# A nanobody against a GerMN domain-containing protein

The binder covers a surface built mainly from strands and adjoining loops, mixing hydrophobic and charged side chains, on a GerMN domain-containing protein from Pseudonocardiaceae. All structures and binding effects here come from computation rather than measurement.

Target: MRRLVVAVVLLVTGCGVRPTDPIAGSPATGALVFLVRNDAVEPVLRATRHQTDPSAALRLLAEGPSEVEQANGYRSEVPREAEPMTIEDTTVTLPIDVTTLSTVAMTQIACTAAAPGPVTLRGGGHTRGPVGCPG

Starting nanobody: QVQLVESGGGLVRPGGSLRLSCAASGSFFRILAMGWYRQAPGKQRELVARILYTGRTDYADSVKGRFTISRDNAKNAVYLQMNSLKPEDTAVYYCNALILGREPAEYWGQGTQVTVSS

The predicted pose of the binder on its target:
């Protein structure tokens, strides 16, 4: 599974993300990362052999889109400096000033955190939110 | 276990119409995205149309205005109405879904051939 415009995900630049096995019943699993495409926040499956917890998904979010995801038009407004993000209950703590986050970045974090409700973002001595994942 | 069941392909003349259907069956918490990709011989698979759980839709530029994706949440199904078909639309069309069960997973259908030819 991969994506050019494909596969969760993927591939133009000679990467290996052309999904070559359109086989029913053979799912790819991974972590959900919420990225931006066409100015909307969308779930993207980041393939991984290990189940991930919310903090691991937030780490993947802060790393930004893969080469394949970028080729498929995905971008992120979450800065790399947002890592490490930790979550406890519905509070996400960031090492940066959360007032610098765009509304889109806040939505990406809330959706990727997969919390049971809207999240509060804390960082730089400021608090933002609560912010939920629309949908 | 989740399965995608596709139908609706076939042979049609240029300017004609087809409707593709895809339904998700099995046990899962939520469908996050569903849609269609296509692959023509010698070409890479490309997104055709996709609908997210929010209701937002995406279309490839080449099909905008001619194709419409819709969904039936009660049946966990999506439909691709393809109008004004052109020979360039000839491809195998694959249903694709991003589904949240115990963990998130991406599923593909078996593919259905659409052929637009005189």
């Amino acid at each position: 599974m991969r994506r050019l415009v494909v596969a969760v995900v993927l591939l133009v630049t000679g990467c290996g993300v052309r999904p070559t096995d359109p086989i029913a019943g053979s799912p790819a699993t991974g972590a959900l990362v919420f990225l931006v495409r066409n100015d909307a926040v969308e779930p993207v499956l980041r393939a991984t052999r290990h189940q991930t917890d919310p903090s691991a998904a937030l780490r993947l979010l802060a790393e930004g889109p893969s080469e394949v995801e970028q080729a498929n038009g995905y971008r992120s407004e979450v800065p790399r400096e947002a890592e490490p993000m930790t979550i406890e209950d519905t509070t996400v703590t960031l090492p940066i000033d959360v007032t610098t986050l765009s509304t889109v970045a806040m939505t990406q974090i809330a959706c990727t955190a997969a919390a049971p409700g809207p999240v509060t973002l804390r960082g730089g001595g400021h608090t933002r939110g609560p912010v939920g994942c629309p949908g | 276990q989740v399965q995608l069941v596709e139908s609706g392909g076939g042979l049609v003349r240029p300017g004609g119409s087809l409707r593709l259907s895809c339904a998700a069956s099995g046990s899962f918490f939520r469908i996050l995205a569903m849609g269609w990709y296509r692959q023509a011989p010698g070409k890479q698979r490309e997104l055709v149309a996709r609908i997210l759980y929010t209701g937002r839709t995406d279309y490839a530029d080449s099909v905008k205005g001619r194709f419409t994706i819709s969904r039936d949440n009660a049946k966990n199904a999506v439909y691709l109405q393809m109008n004004s078909l052109k020979p360039e639309d000839t491809a195998v069309y694959y249903c694709n879904a991003l589904i949240l069960g115990r963990e998130p997973a991406e599923y593909w259908g078996q593919g259905t051939q659409v052929t637009v030819s005189s």

Numbering is sequential along each chain, not by an antibody scheme. Each step mutates the reference, the best binder so far, and is compared with it.

## Y53I+L98N

Q: True or false: Y53I+L98N weakens predicted binding.

A: True, and greatly. In the reference, CDR2's Y53 hydrogen-bonds to the backbone of target P134 and touches G135, while CDR3's L98 rests against target L32, P43 and L45. The variant has no reliable pose. Polar asparagine plausibly suits that hydrophobic patch poorly, though the mutations are not separated.

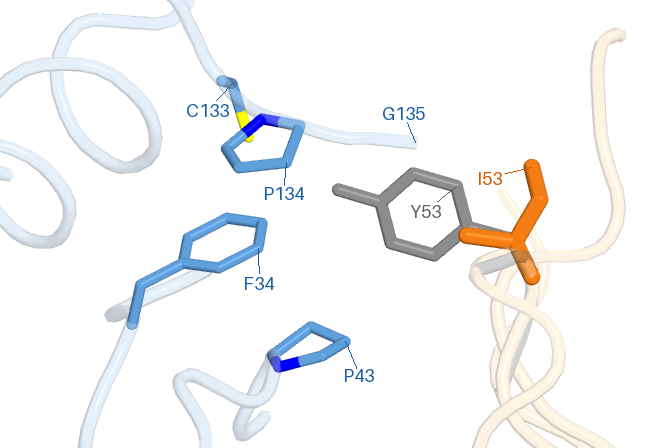
Y53I, overlaid on the earlier pose near target P43, P134 and G135, with the old side chain gray, the new one orange and target residues blue. In every panel, a dashed line is a polar contact in that particular model; the description keeps to bonds found in a majority of the models.

## P104K

Q: Does P104K undermine the reference's modelled binding?

A: Yes, severely. P104 in CDR3 lies against target A31, L32 and L45, and with lysine the binder finds no dependable placement. Swapping a rigid ring for a flexible, charged chain probably costs both loop shape and nonpolar fit.

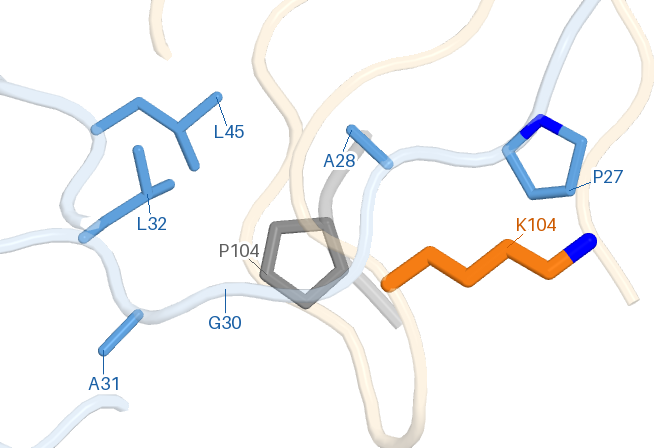
P104K beside target A31, L32 and L45.

## L98V+E103M

Q: How does predicted binding fare with L98V+E103M?

A: It is badly impaired. Binder L98 sits on the hydrophobic patch and CDR3's E103 meets target T29, but the variant's pose is uncertain. Valine may be too short to fill leucine's place, although methionine could also contribute.

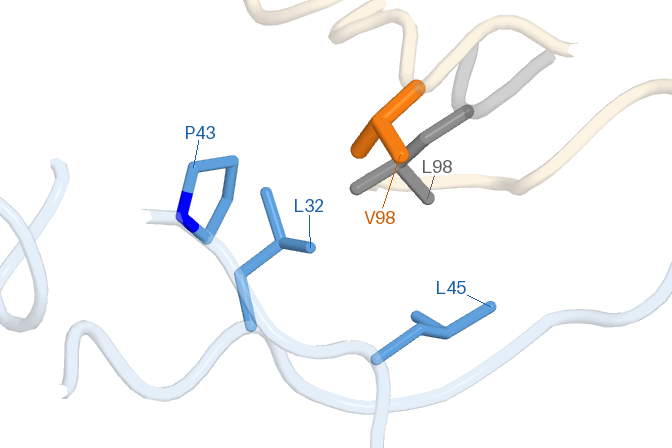
L98V with target L32, P43 and L45.

## R56Y+D58E

Q: True or false: R56Y+D58E is expected to make a weaker binder.

A: True, much weaker. In CDR2, R56 leans on target A40, and D58 forms a salt bridge with target R37 while lying near the like-charged E42. No convincing pose remains. Glutamate retains that awkward charge on a longer chain, but tyrosine may share the blame.

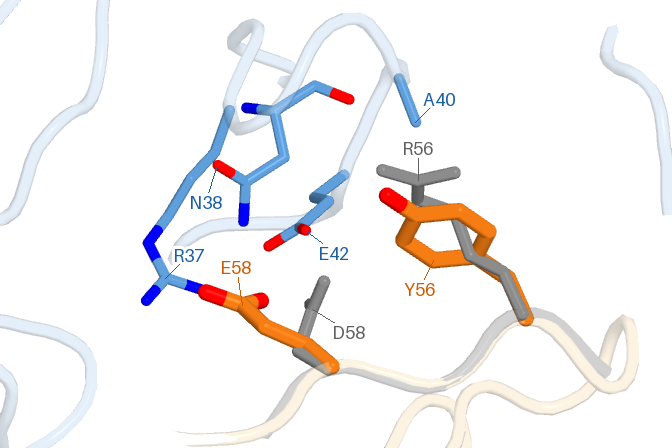
R56Y+D58E overlaid on the earlier pose, near target R37, N38, A40 and E42.

## D58S

Q: Does D58S undercut the binding predicted for the reference?

A: No, it builds on it and becomes the reference. Serine gives up the salt bridge, hydrogen-bonds to both target R37 and E42, and touches N38. A small neutral hydroxyl can serve either charge, probably relieving repulsion from E42.

The pose also shifts. Framework L47 gains contact with target R37 and N72, including a backbone hydrogen bond to N72. Binder Y53 loses its bond to P134, and P104 leaves target A31 and L45.

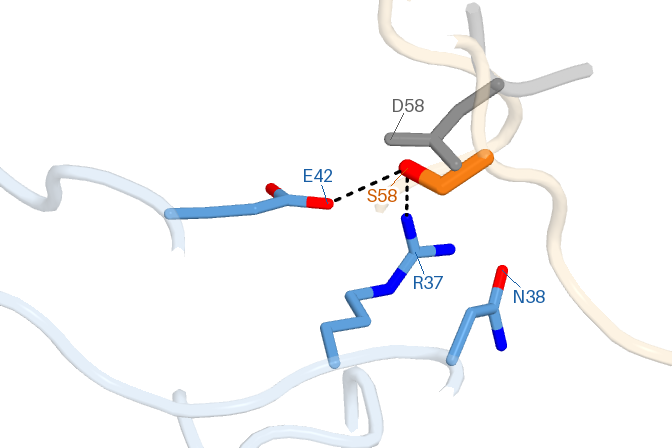
D58S among target R37, N38 and E42.

## L32F+A105L

Q: Characterise the computed outcome of L32F+A105L.

A: Sharply impaired binding. The binder's L32, in CDR1, meets the target's own L32, and CDR3's A105 meets target P27. With both enlarged, the model cannot settle on a pose. Crowding at either site is possible.

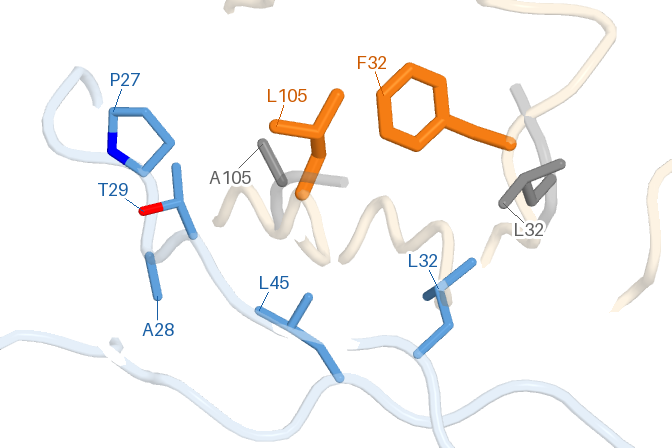
L32F+A105L overlaid on the earlier pose, near target P27, T29 and L32.

## Y53S

Q: True or false: Y53S lowers predicted affinity.

A: False, it raises it, and the mutation is kept. Since the pose shifted, binder Y53 only grazes target G135, and serine makes no lasting contact. The ring appears dispensable, but the contacts do not explain the gain.

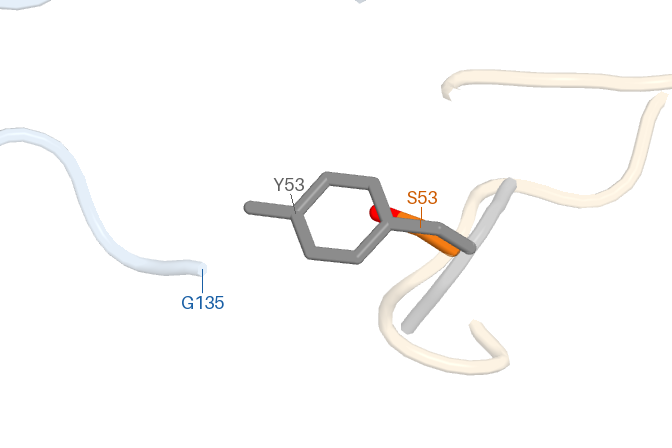
Y53S near target G135.

## E103W+Y107F

Q: Does E103W+Y107F erode modelled binding?

A: No, it keeps pace, and the reference stays. Binder E103 only brushes target T29, whereas tryptophan reaches target Q51. CDR3's residue 107 rests on target P27 with either ring, suggesting its hydroxyl matters little.

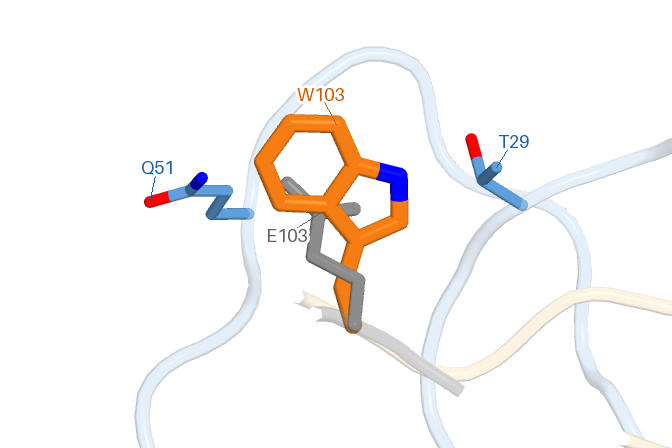
E103W with target T29 and Q51.

## S53T

Q: What is the predicted effect of S53T?

A: Essentially unchanged binding, so serine stays. Threonine skims target G135, which serine does not steadily reach. Binder R56 gains a hydrogen bond to the backbone of target N38, and W108 a backbone bond with target G25, without evident benefit.

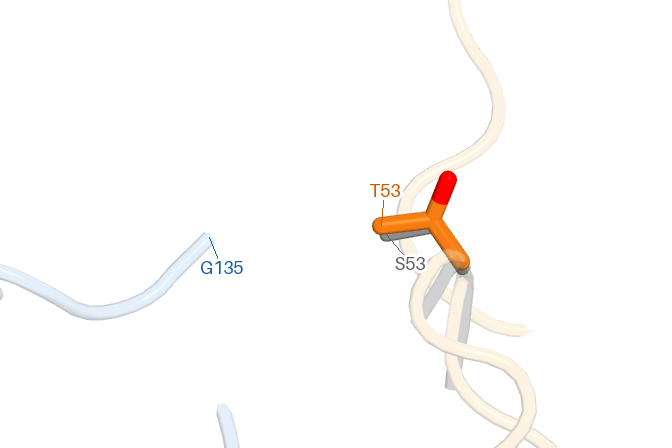
S53T near target G135.

## G101S+E103V

Q: True or false: G101S+E103V loosens binding in the model.

A: False, it strengthens it, and both mutations carry forward. CDR3's residue 101 has no stable target contact before or after, while V103 settles against target T29, which glutamate hardly reaches. Valine may suit threonine's methyl group and serine may steady the loop, but neither is tested alone.

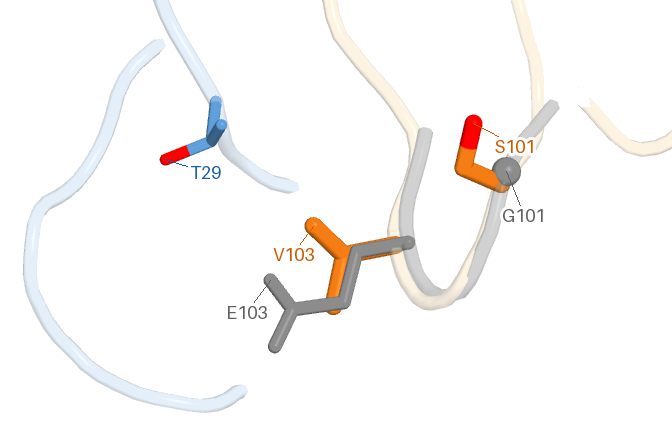
G101S+E103V near target T29.

## A105V

Q: Does A105V compromise predicted binding?

A: No, it holds level, and alanine stays. Binder A105 lightly touches target P27, A28, T29 and L45. Valine presses on T29 and binder P104 regains L45, but V103 loses T29, so the changes may cancel.

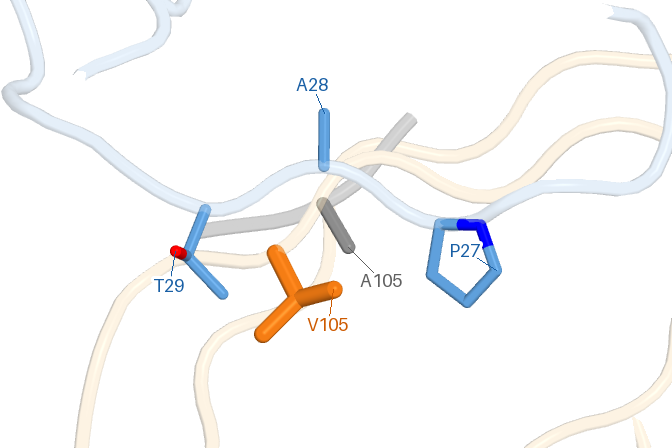
A105V beside target P27, A28 and T29.

## S58L+L98D

Q: Describe the expected outcome of S58L+L98D.

A: Heavily impaired binding, with no trustworthy pose. Leucine cannot make binder S58's side-chain hydrogen bonds to target R37 and E42, and aspartate brings charge to L98's hydrophobic partners. Either mismatch could be responsible.

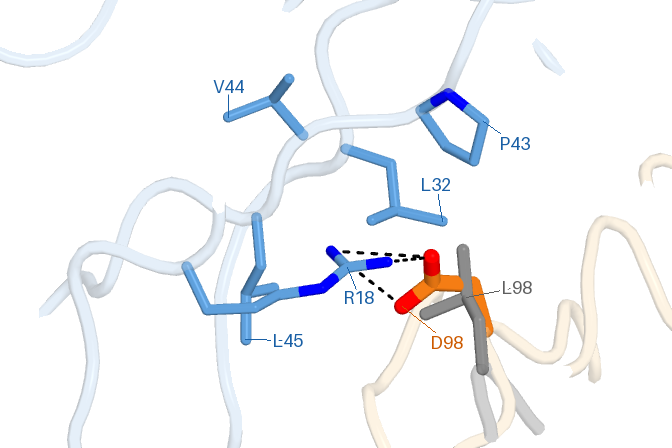
L98D with target L32, P43 and L45.

## A105V+Y107H

Q: True or false: A105V+Y107H reduces computed binding strength.

A: False; it barely shifts, and the reference stands. Histidine lies on target P27 as tyrosine does, and V105 only grazes P27, A28 and T29. Again binder P104 gains target L45 while V103 loses T29.

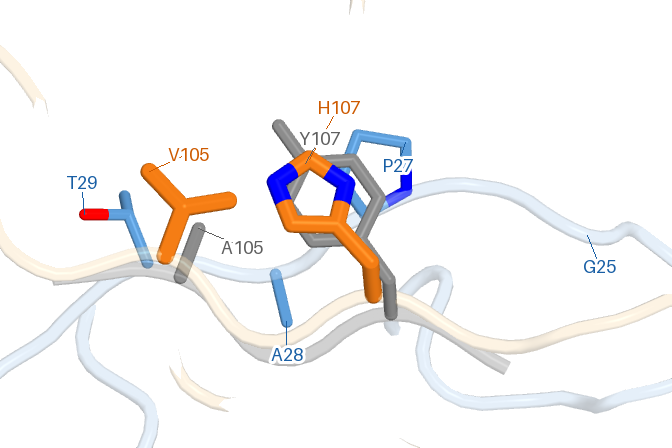
A105V+Y107H near target P27, A28 and T29.

## L98Y

Q: Does L98Y undermine the reference's predicted hold on the target?

A: Yes, drastically. Replacing this binder leucine alone leaves no credible pose. The patch of target L32, P43 and L45 seems to need leucine's size and nonpolar shape, consistent with the losses in pairs containing asparagine, valine or aspartate here.

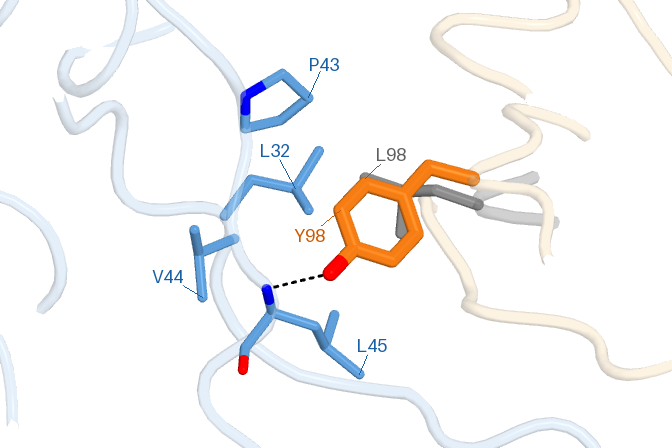
L98Y against target L32, P43 and L45.

## Y59H+Y107G

Q: Characterise the modelled outcome of Y59H+Y107G.

A: Greatly impaired binding, with the pose unresolved. CDR2's Y59 makes backbone hydrogen bonds to target R37 and N38, which histidine could in principle keep. Glycine removes the ring covering target P27, a plausible cause that this pair cannot isolate.

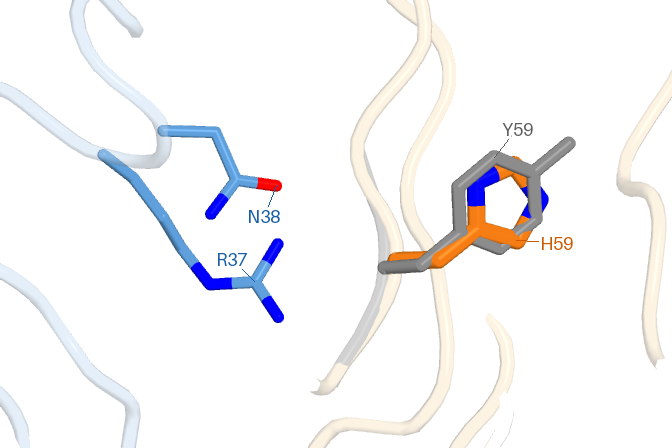
Y59H overlaid on the earlier pose, near target R37 and N38.

## What the target wants

The best design carries Y53S+D58S+G101S+E103V. It has a confidently modelled interface and is predicted to bind far better than the start.

Final nanobody: QVQLVESGGGLVRPGGSLRLSCAASGSFFRILAMGWYRQAPGKQRELVARILSTGRTSYADSVKGRFTISRDNAKNAVYLQMNSLKPEDTAVYYCNALILSRVPAEYWGQGTQVTVSS

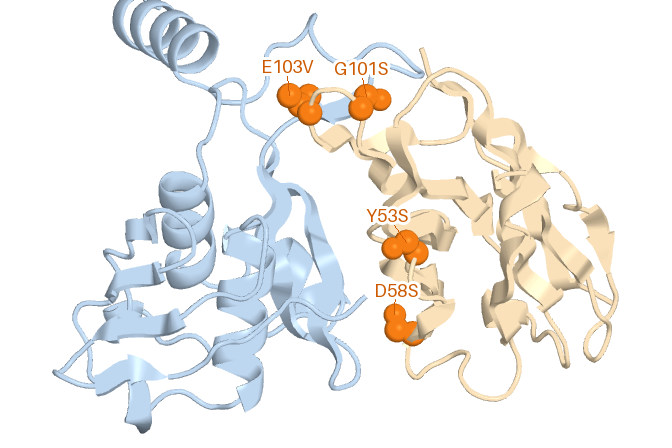
The final complex, target pale blue and binder pale orange, with side chains that differ from the start as orange spheres.

In CDR3, the predictions favor leucine at 98 against target L32, P43 and L45, proline at 104, and a ring at 107 over target P27, whether tyrosine, phenylalanine or histidine. V103 on target T29 is favored together with S101, and position 105 accepts alanine or valine.

In CDR2, they favor small, neutral serine at 58 between target R37 and E42, and serine or threonine at 53. Binder R50's salt bridge to target E42, L47's contacts with target R37, N72 and Y74, and E106's backbone bond with target A28 also support the final interface, though these positions are never varied.

The predictions argue against tyrosine at 98, lysine at 104 and an acid at 58. Evidence against other replacements at 98, leucine at 58, glycine at 107, histidine at 59, tyrosine at 56, or extra bulk at binder 32 and 105 comes only from paired mutations.